# Fitting a nanobody to a MarR family regulator

This site on a MarR family transcriptional regulator from Alphaproteobacteria posed a mixed chemical problem. Aliphatic side chains lay beside exposed backbone groups and charges of both signs, so a binder had to cover nonpolar surface while accommodating its polar neighbours. All structures and effects on binding here were computed predictions rather than measurements.

Target sequence: MEEIAAFGVLGNRLGLQLHYADVRVMAGLSARLAPLGVTPARATAIVYIGLHPGCDQTTLGRALGVNRASTVKAVDEMEALGAIERRPGRDRRTNALHLTAAGEALRARIEQETAVHDQEAFAALTAAERDQLSLLLAKLR

Starting nanobody: QLQLVESGGGLVQAGGSMRLSCAASRNIEYYAVGWHRQAPGKQRELVAKIFITRIKYADSVKGRFTISRDNTKNTVYLQMNSLKVEDTAVYYCAADNLIEDEIYWGQGTQVTVSS

Numbering runs sequentially along each chain, without an antibody scheme. Every mutation was made in the nanobody, on the best design so far, called the baseline.

## 1. A32I/I99L

A32 in CDR1 rested against target L81, and I99 in CDR3 touched target A34, G37 and V38. According to the model, A32I/I99L likely diminished binding greatly, and the baseline stood. The mutant could not be placed reliably on the target. Crowding at position 32 was one possible cause, but neither mutation was tested alone.

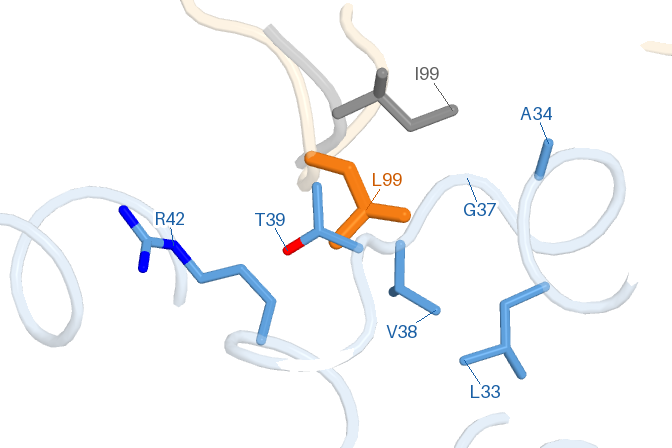
I99L laid onto the baseline pose, with the old side chain gray, the new one orange, and target residues including A34, G37 and V38 blue. In every panel, a dashed line is a polar contact in that particular model; the text follows the consensus of the predictions, so the two can differ.

## 2. I99A

This mutation shortened the same CDR3 isoleucine beside target A34, G37 and V38. Predicted affinity rose, and I99A entered the baseline. Alanine gave up target A34, kept the other contacts and formed a main-chain hydrogen bond with target G37. The smaller side chain probably let the two backbones approach more closely.

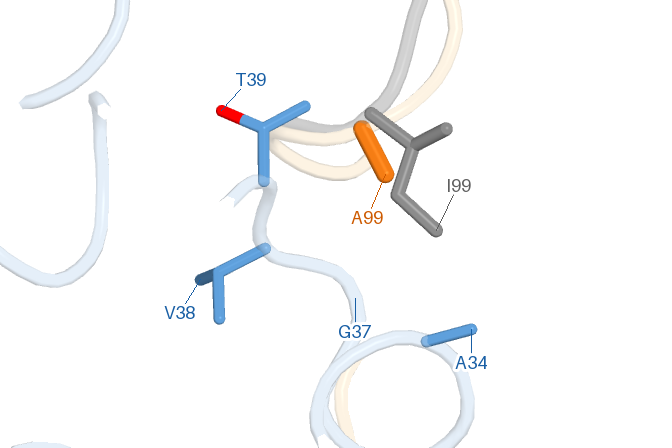
I99A beside target A34, G37, V38 and T39.

## 3. A32L/R54G

A32 touched target L81, while R54 in CDR2 lay against target G82 and T100 and formed a salt bridge with target E85. The mutant was predicted to bind far less strongly than the baseline and was dropped. No dependable complex emerged. Both mutants that enlarged A32 had now fared badly, suggesting limited room there, although each carried a second mutation.

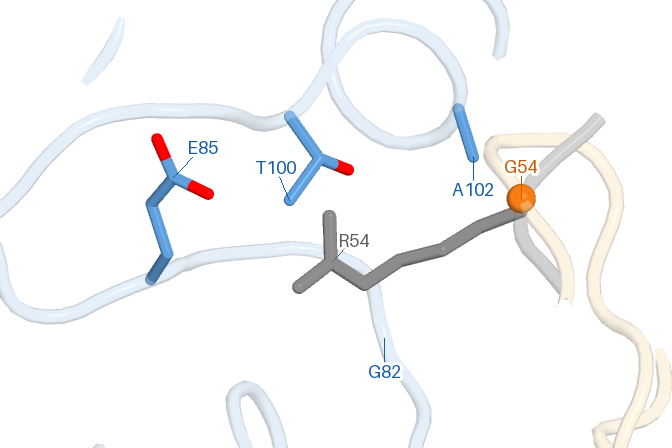
R54G laid onto the baseline pose, near target G82, E85, T100 and A102.

## 4. Y30I/T53V

At the start, Y30 in CDR1 contacted target L36 and L106 and hydrogen-bonded to target R109. T53 in CDR2 only grazed target A101 and A102. The model indicated that Y30I/T53V likely weakened binding severely, so the baseline stayed. The mutant's position on the target was uncertain. Losing the aromatic ring, the threonine hydroxyl or both could have been responsible.

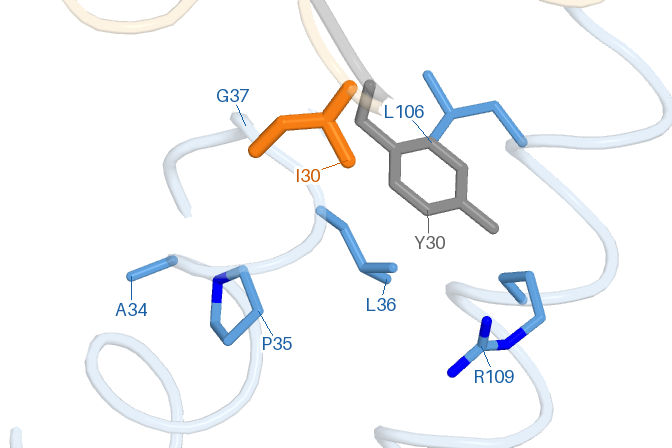
Y30I laid onto the baseline pose, near target L36, L106 and R109.

## 5. N97W

N97 in CDR3 sat against target G37. With tryptophan there, computed affinity fell sharply, and the mutation was discarded. The model gave no trustworthy binding arrangement. The bulky indole may have obstructed the close approach of CDR3 to this target loop.

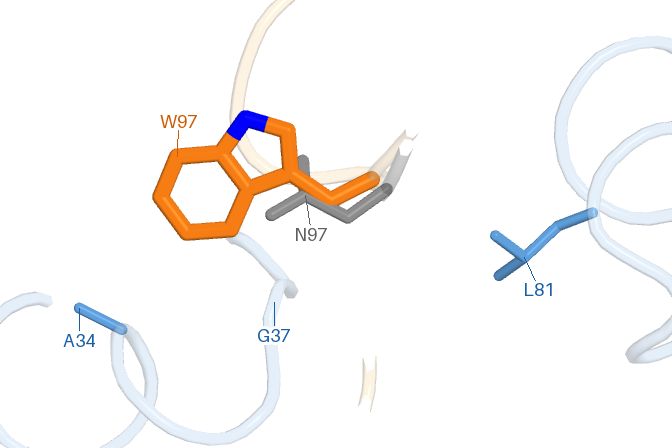
N97W with target A34, G37 and L81.

## 6. R54S

This mutation replaced the arginine that touched target G82 and T100 and paired with target E85. The mutant was predicted to bind more strongly and became the baseline. Serine kept only the contact with target G82, while binder T53 gained a hydrogen bond to the backbone of target A102. CDR2 may have settled into a better position, outweighing the lost salt bridge; such bridges often contribute little when exposed to water.

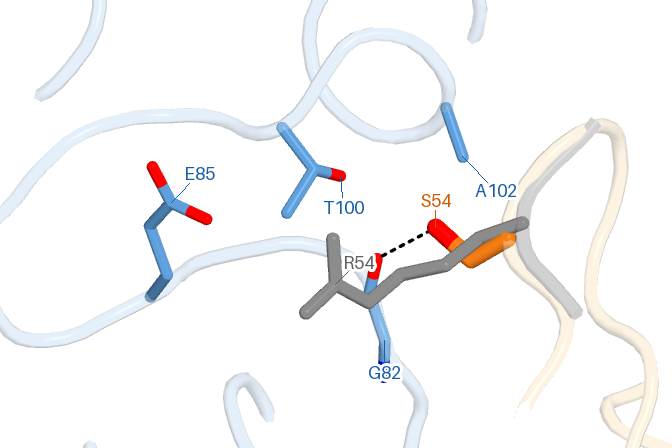
R54S near target G82, E85, T100 and A102.

## 7. I52V

I52 in CDR2 leaned on target A102. By the model's account, I52V likely diminished binding, so isoleucine remained. Valine still touched target A102, and the contacts did not explain the loss. Its smaller nonpolar surface may have mattered.

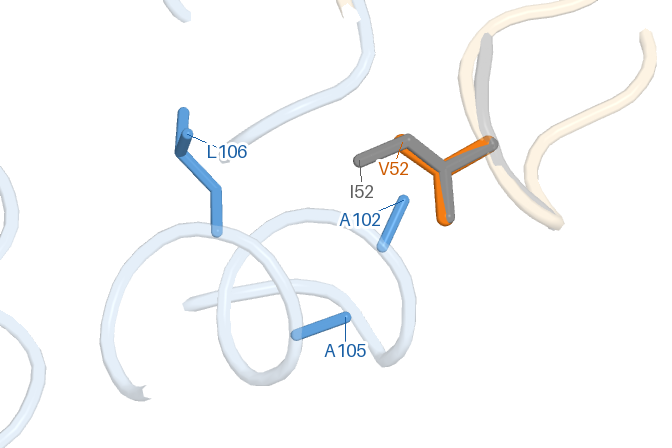
I52V beside target A102, A105 and L106.

## 8. S54T

S54 contacted target G82. With threonine in its place, expected affinity stayed about level, and serine was retained. Threonine kept that contact and added a hydrogen bond to the same residue's backbone. The new bond perhaps only repaid the cost of displacing water.

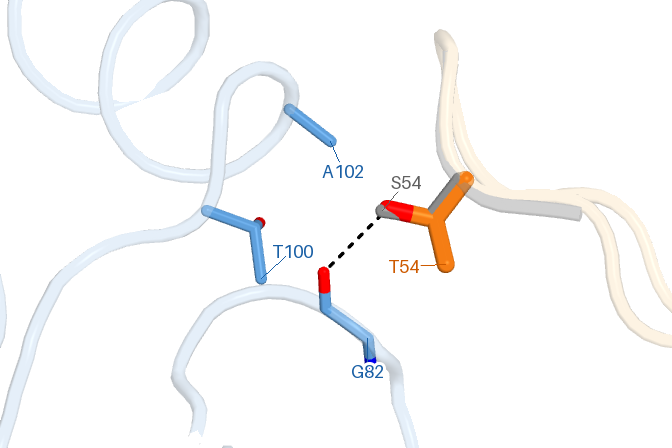
S54T near target G82, T100 and A102.

## 9. Y30F

Y30 lay against target L36 and L106 and hydrogen-bonded to target R109. The phenylalanine mutant was modelled as binding about as strongly as the baseline, which kept tyrosine. Phenylalanine lost the hydrogen bond but touched all three target residues, and binder I52 gained contact with target A105. The ring therefore seemed more important than its hydroxyl.

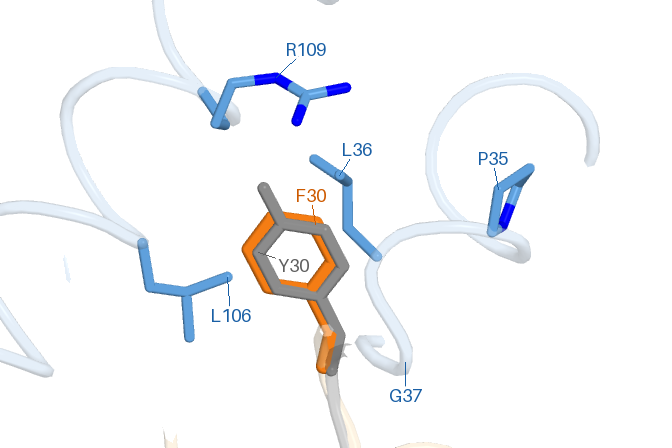
Y30F with target L36, L106 and R109.

## 10. D96Y/L98D

In CDR3, D96 only brushed target L81. L98 nestled among target V38, R42, E77, M78 and L81, sharing a backbone hydrogen bond with target G37. The model suggested that D96Y/L98D reduced binding, and neither mutation was kept.

Y96 hydrogen-bonded to the backbone of target A80. D98 kept its backbone bond and formed a salt bridge with target R42, but lost the nonpolar contacts and approached the negative charge of target E77. Binder A32 also lost contact with target L81. The new polar interactions probably could not replace the leucine's packing.

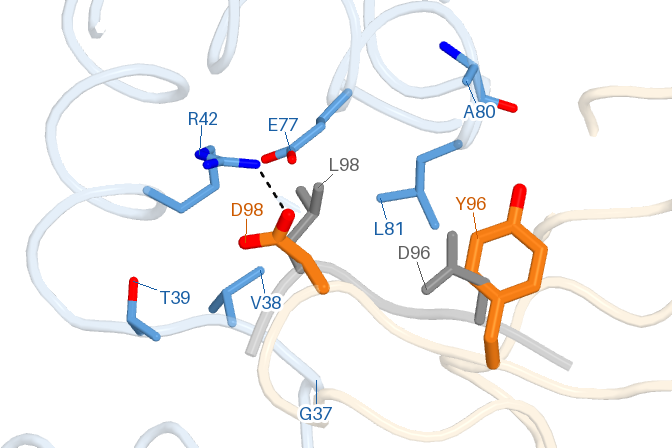
D96Y/L98D among target V38, R42, E77, A80 and L81.

## 11. D101Y

D101 in CDR3 lay near the like-charged target E77, and its initial salt bridge with target K73 was absent from this baseline. Predicted affinity fell for D101Y, so aspartate stayed. Tyrosine rested against target E77, and binder Y30 gained packing against target R109. These apparently favorable changes did not account for the decline.

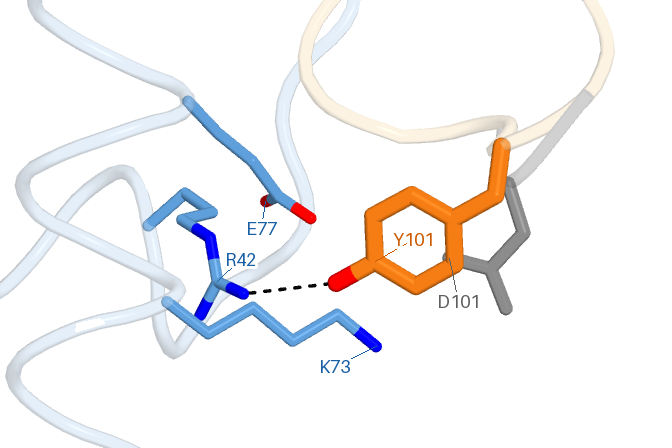
D101Y near target R42, K73 and E77.

## 12. D96E/L98D

This pair again replaced D96, at the edge of target L81, and L98, in the pocket bounded by target V38, R42, E77, M78 and L81. The mutant was computed to bind far less strongly than the baseline and was set aside. E96 scarcely reached target L81, while D98 again paired with target R42 close to target E77.

Losing leucine was the likely shared problem with mutant 10. Since the two differed only at position 96, tyrosine appeared to suit this background better than glutamate, perhaps through its hydrogen bond or lack of negative charge.

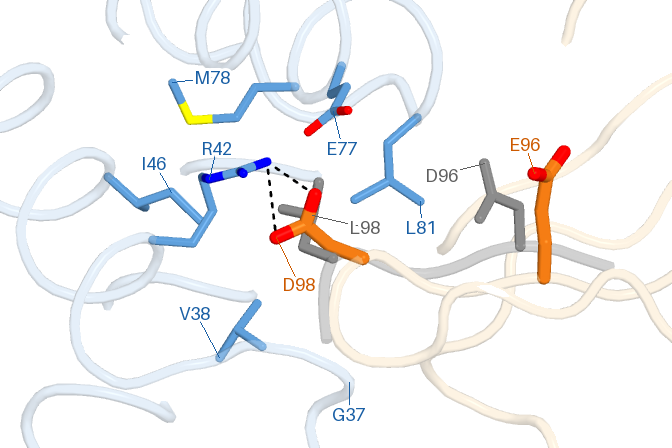
D96E/L98D among target V38, R42, E77, M78 and L81.

## 13. K49I

K49 in CDR2 donated a hydrogen bond to the backbone of target A80. In the model, K49I likely weakened binding, and lysine was kept. Isoleucine made only marginal contact with target A80, although binder K56 gained a hydrogen bond to the backbone of target E79. That bond apparently did not make up for the original.

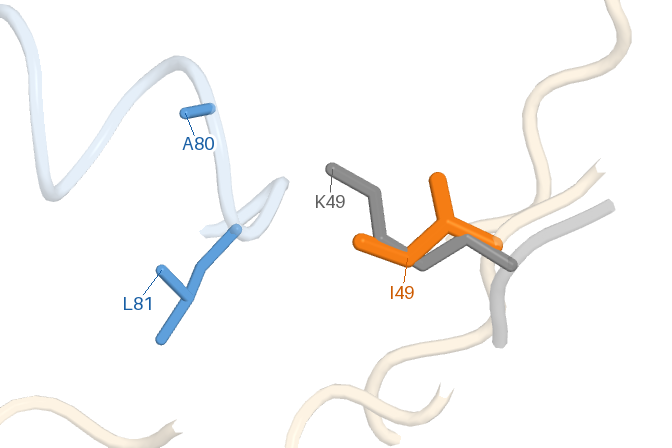
K49I beside target A80 and L81.

## 14. Y30Q

Glutamine replaced the tyrosine that covered target L36 and L106 and bonded to target R109. Modelled affinity fell steeply, leaving the baseline unchanged. No reliable bound structure was obtained. Together with the tolerance for phenylalanine, this suggested that a flexible polar side chain could not stand in for an aromatic face against the target leucines.

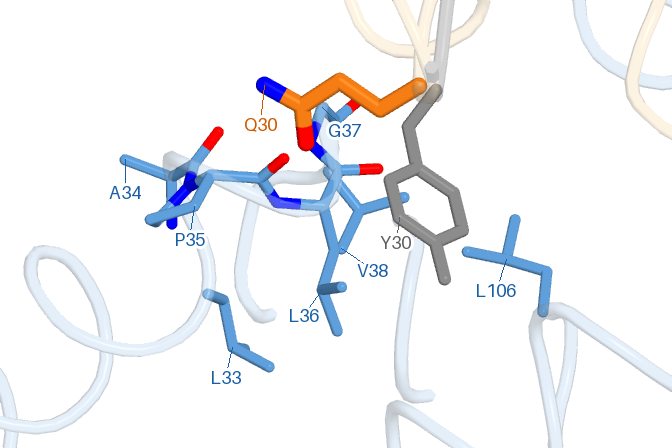
Y30Q laid onto the baseline pose, near target P35, L36 and L106.

## 15. S54Y/D96K

S54 touched target G82, and D96 had only glancing contact with target L81. The mutant was predicted to bind more strongly and became the baseline. Y54 and K96 made the same contacts as their predecessors, leaving the gain unexplained. A broader surface at 54 or a less negative CDR3 might have helped, but neither mutation was isolated.

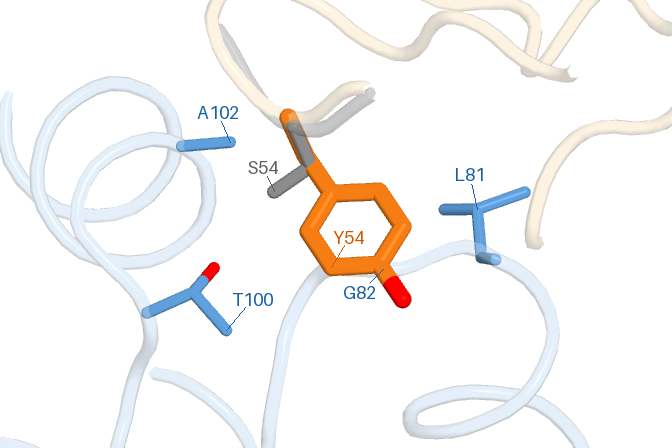
S54Y near target L81, G82, T100 and A102.

## The best design and what the target wants

The best design carried R54Y/D96K/I99A relative to the start. It was predicted to bind far better, and its interface was modelled with confidence.

Final nanobody: QLQLVESGGGLVQAGGSMRLSCAASRNIEYYAVGWHRQAPGKQRELVAKIFITYIKYADSVKGRFTISRDNTKNTVYLQMNSLKVEDTAVYYCAAKNLAEDEIYWGQGTQVTVSS

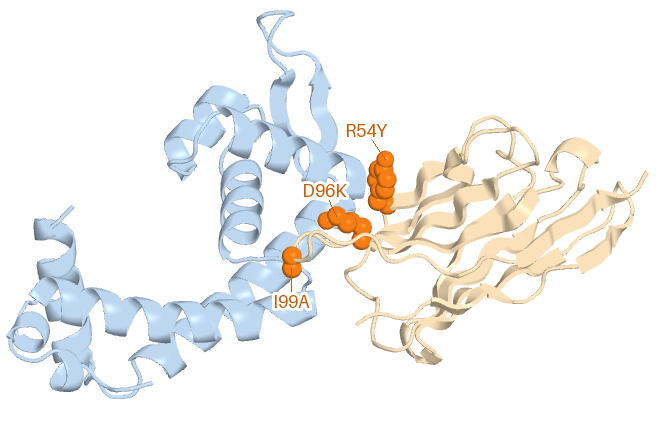
The whole final complex, with the target pale blue, the binder pale orange and the side chains that differ from the start as orange spheres.

The predictions favored a nonpolar core secured by hydrogen bonds to the target's backbone. In CDR3, that meant leucine at 98 against target V38, M78 and L81, and a small alanine at 99, both bonding through their main chains to target G37. In CDR1, it meant tyrosine or phenylalanine at 30 over target L36 and L106. In CDR2, lysine at 49 bonded to target A80, while I52 and T53 met target A102. Binder F51 covered target L81, G82, A83 and A102 but was never varied.

At binder position 54, serine and threonine were preferred to arginine, and tyrosine was favored in combination with K96. The predictions argued against tryptophan at 97, glutamine at 30, isoleucine at 49, valine at 52 and tyrosine at 101. On the weaker evidence of double mutants, they also favored keeping position 32 small and keeping negative charge out of position 98.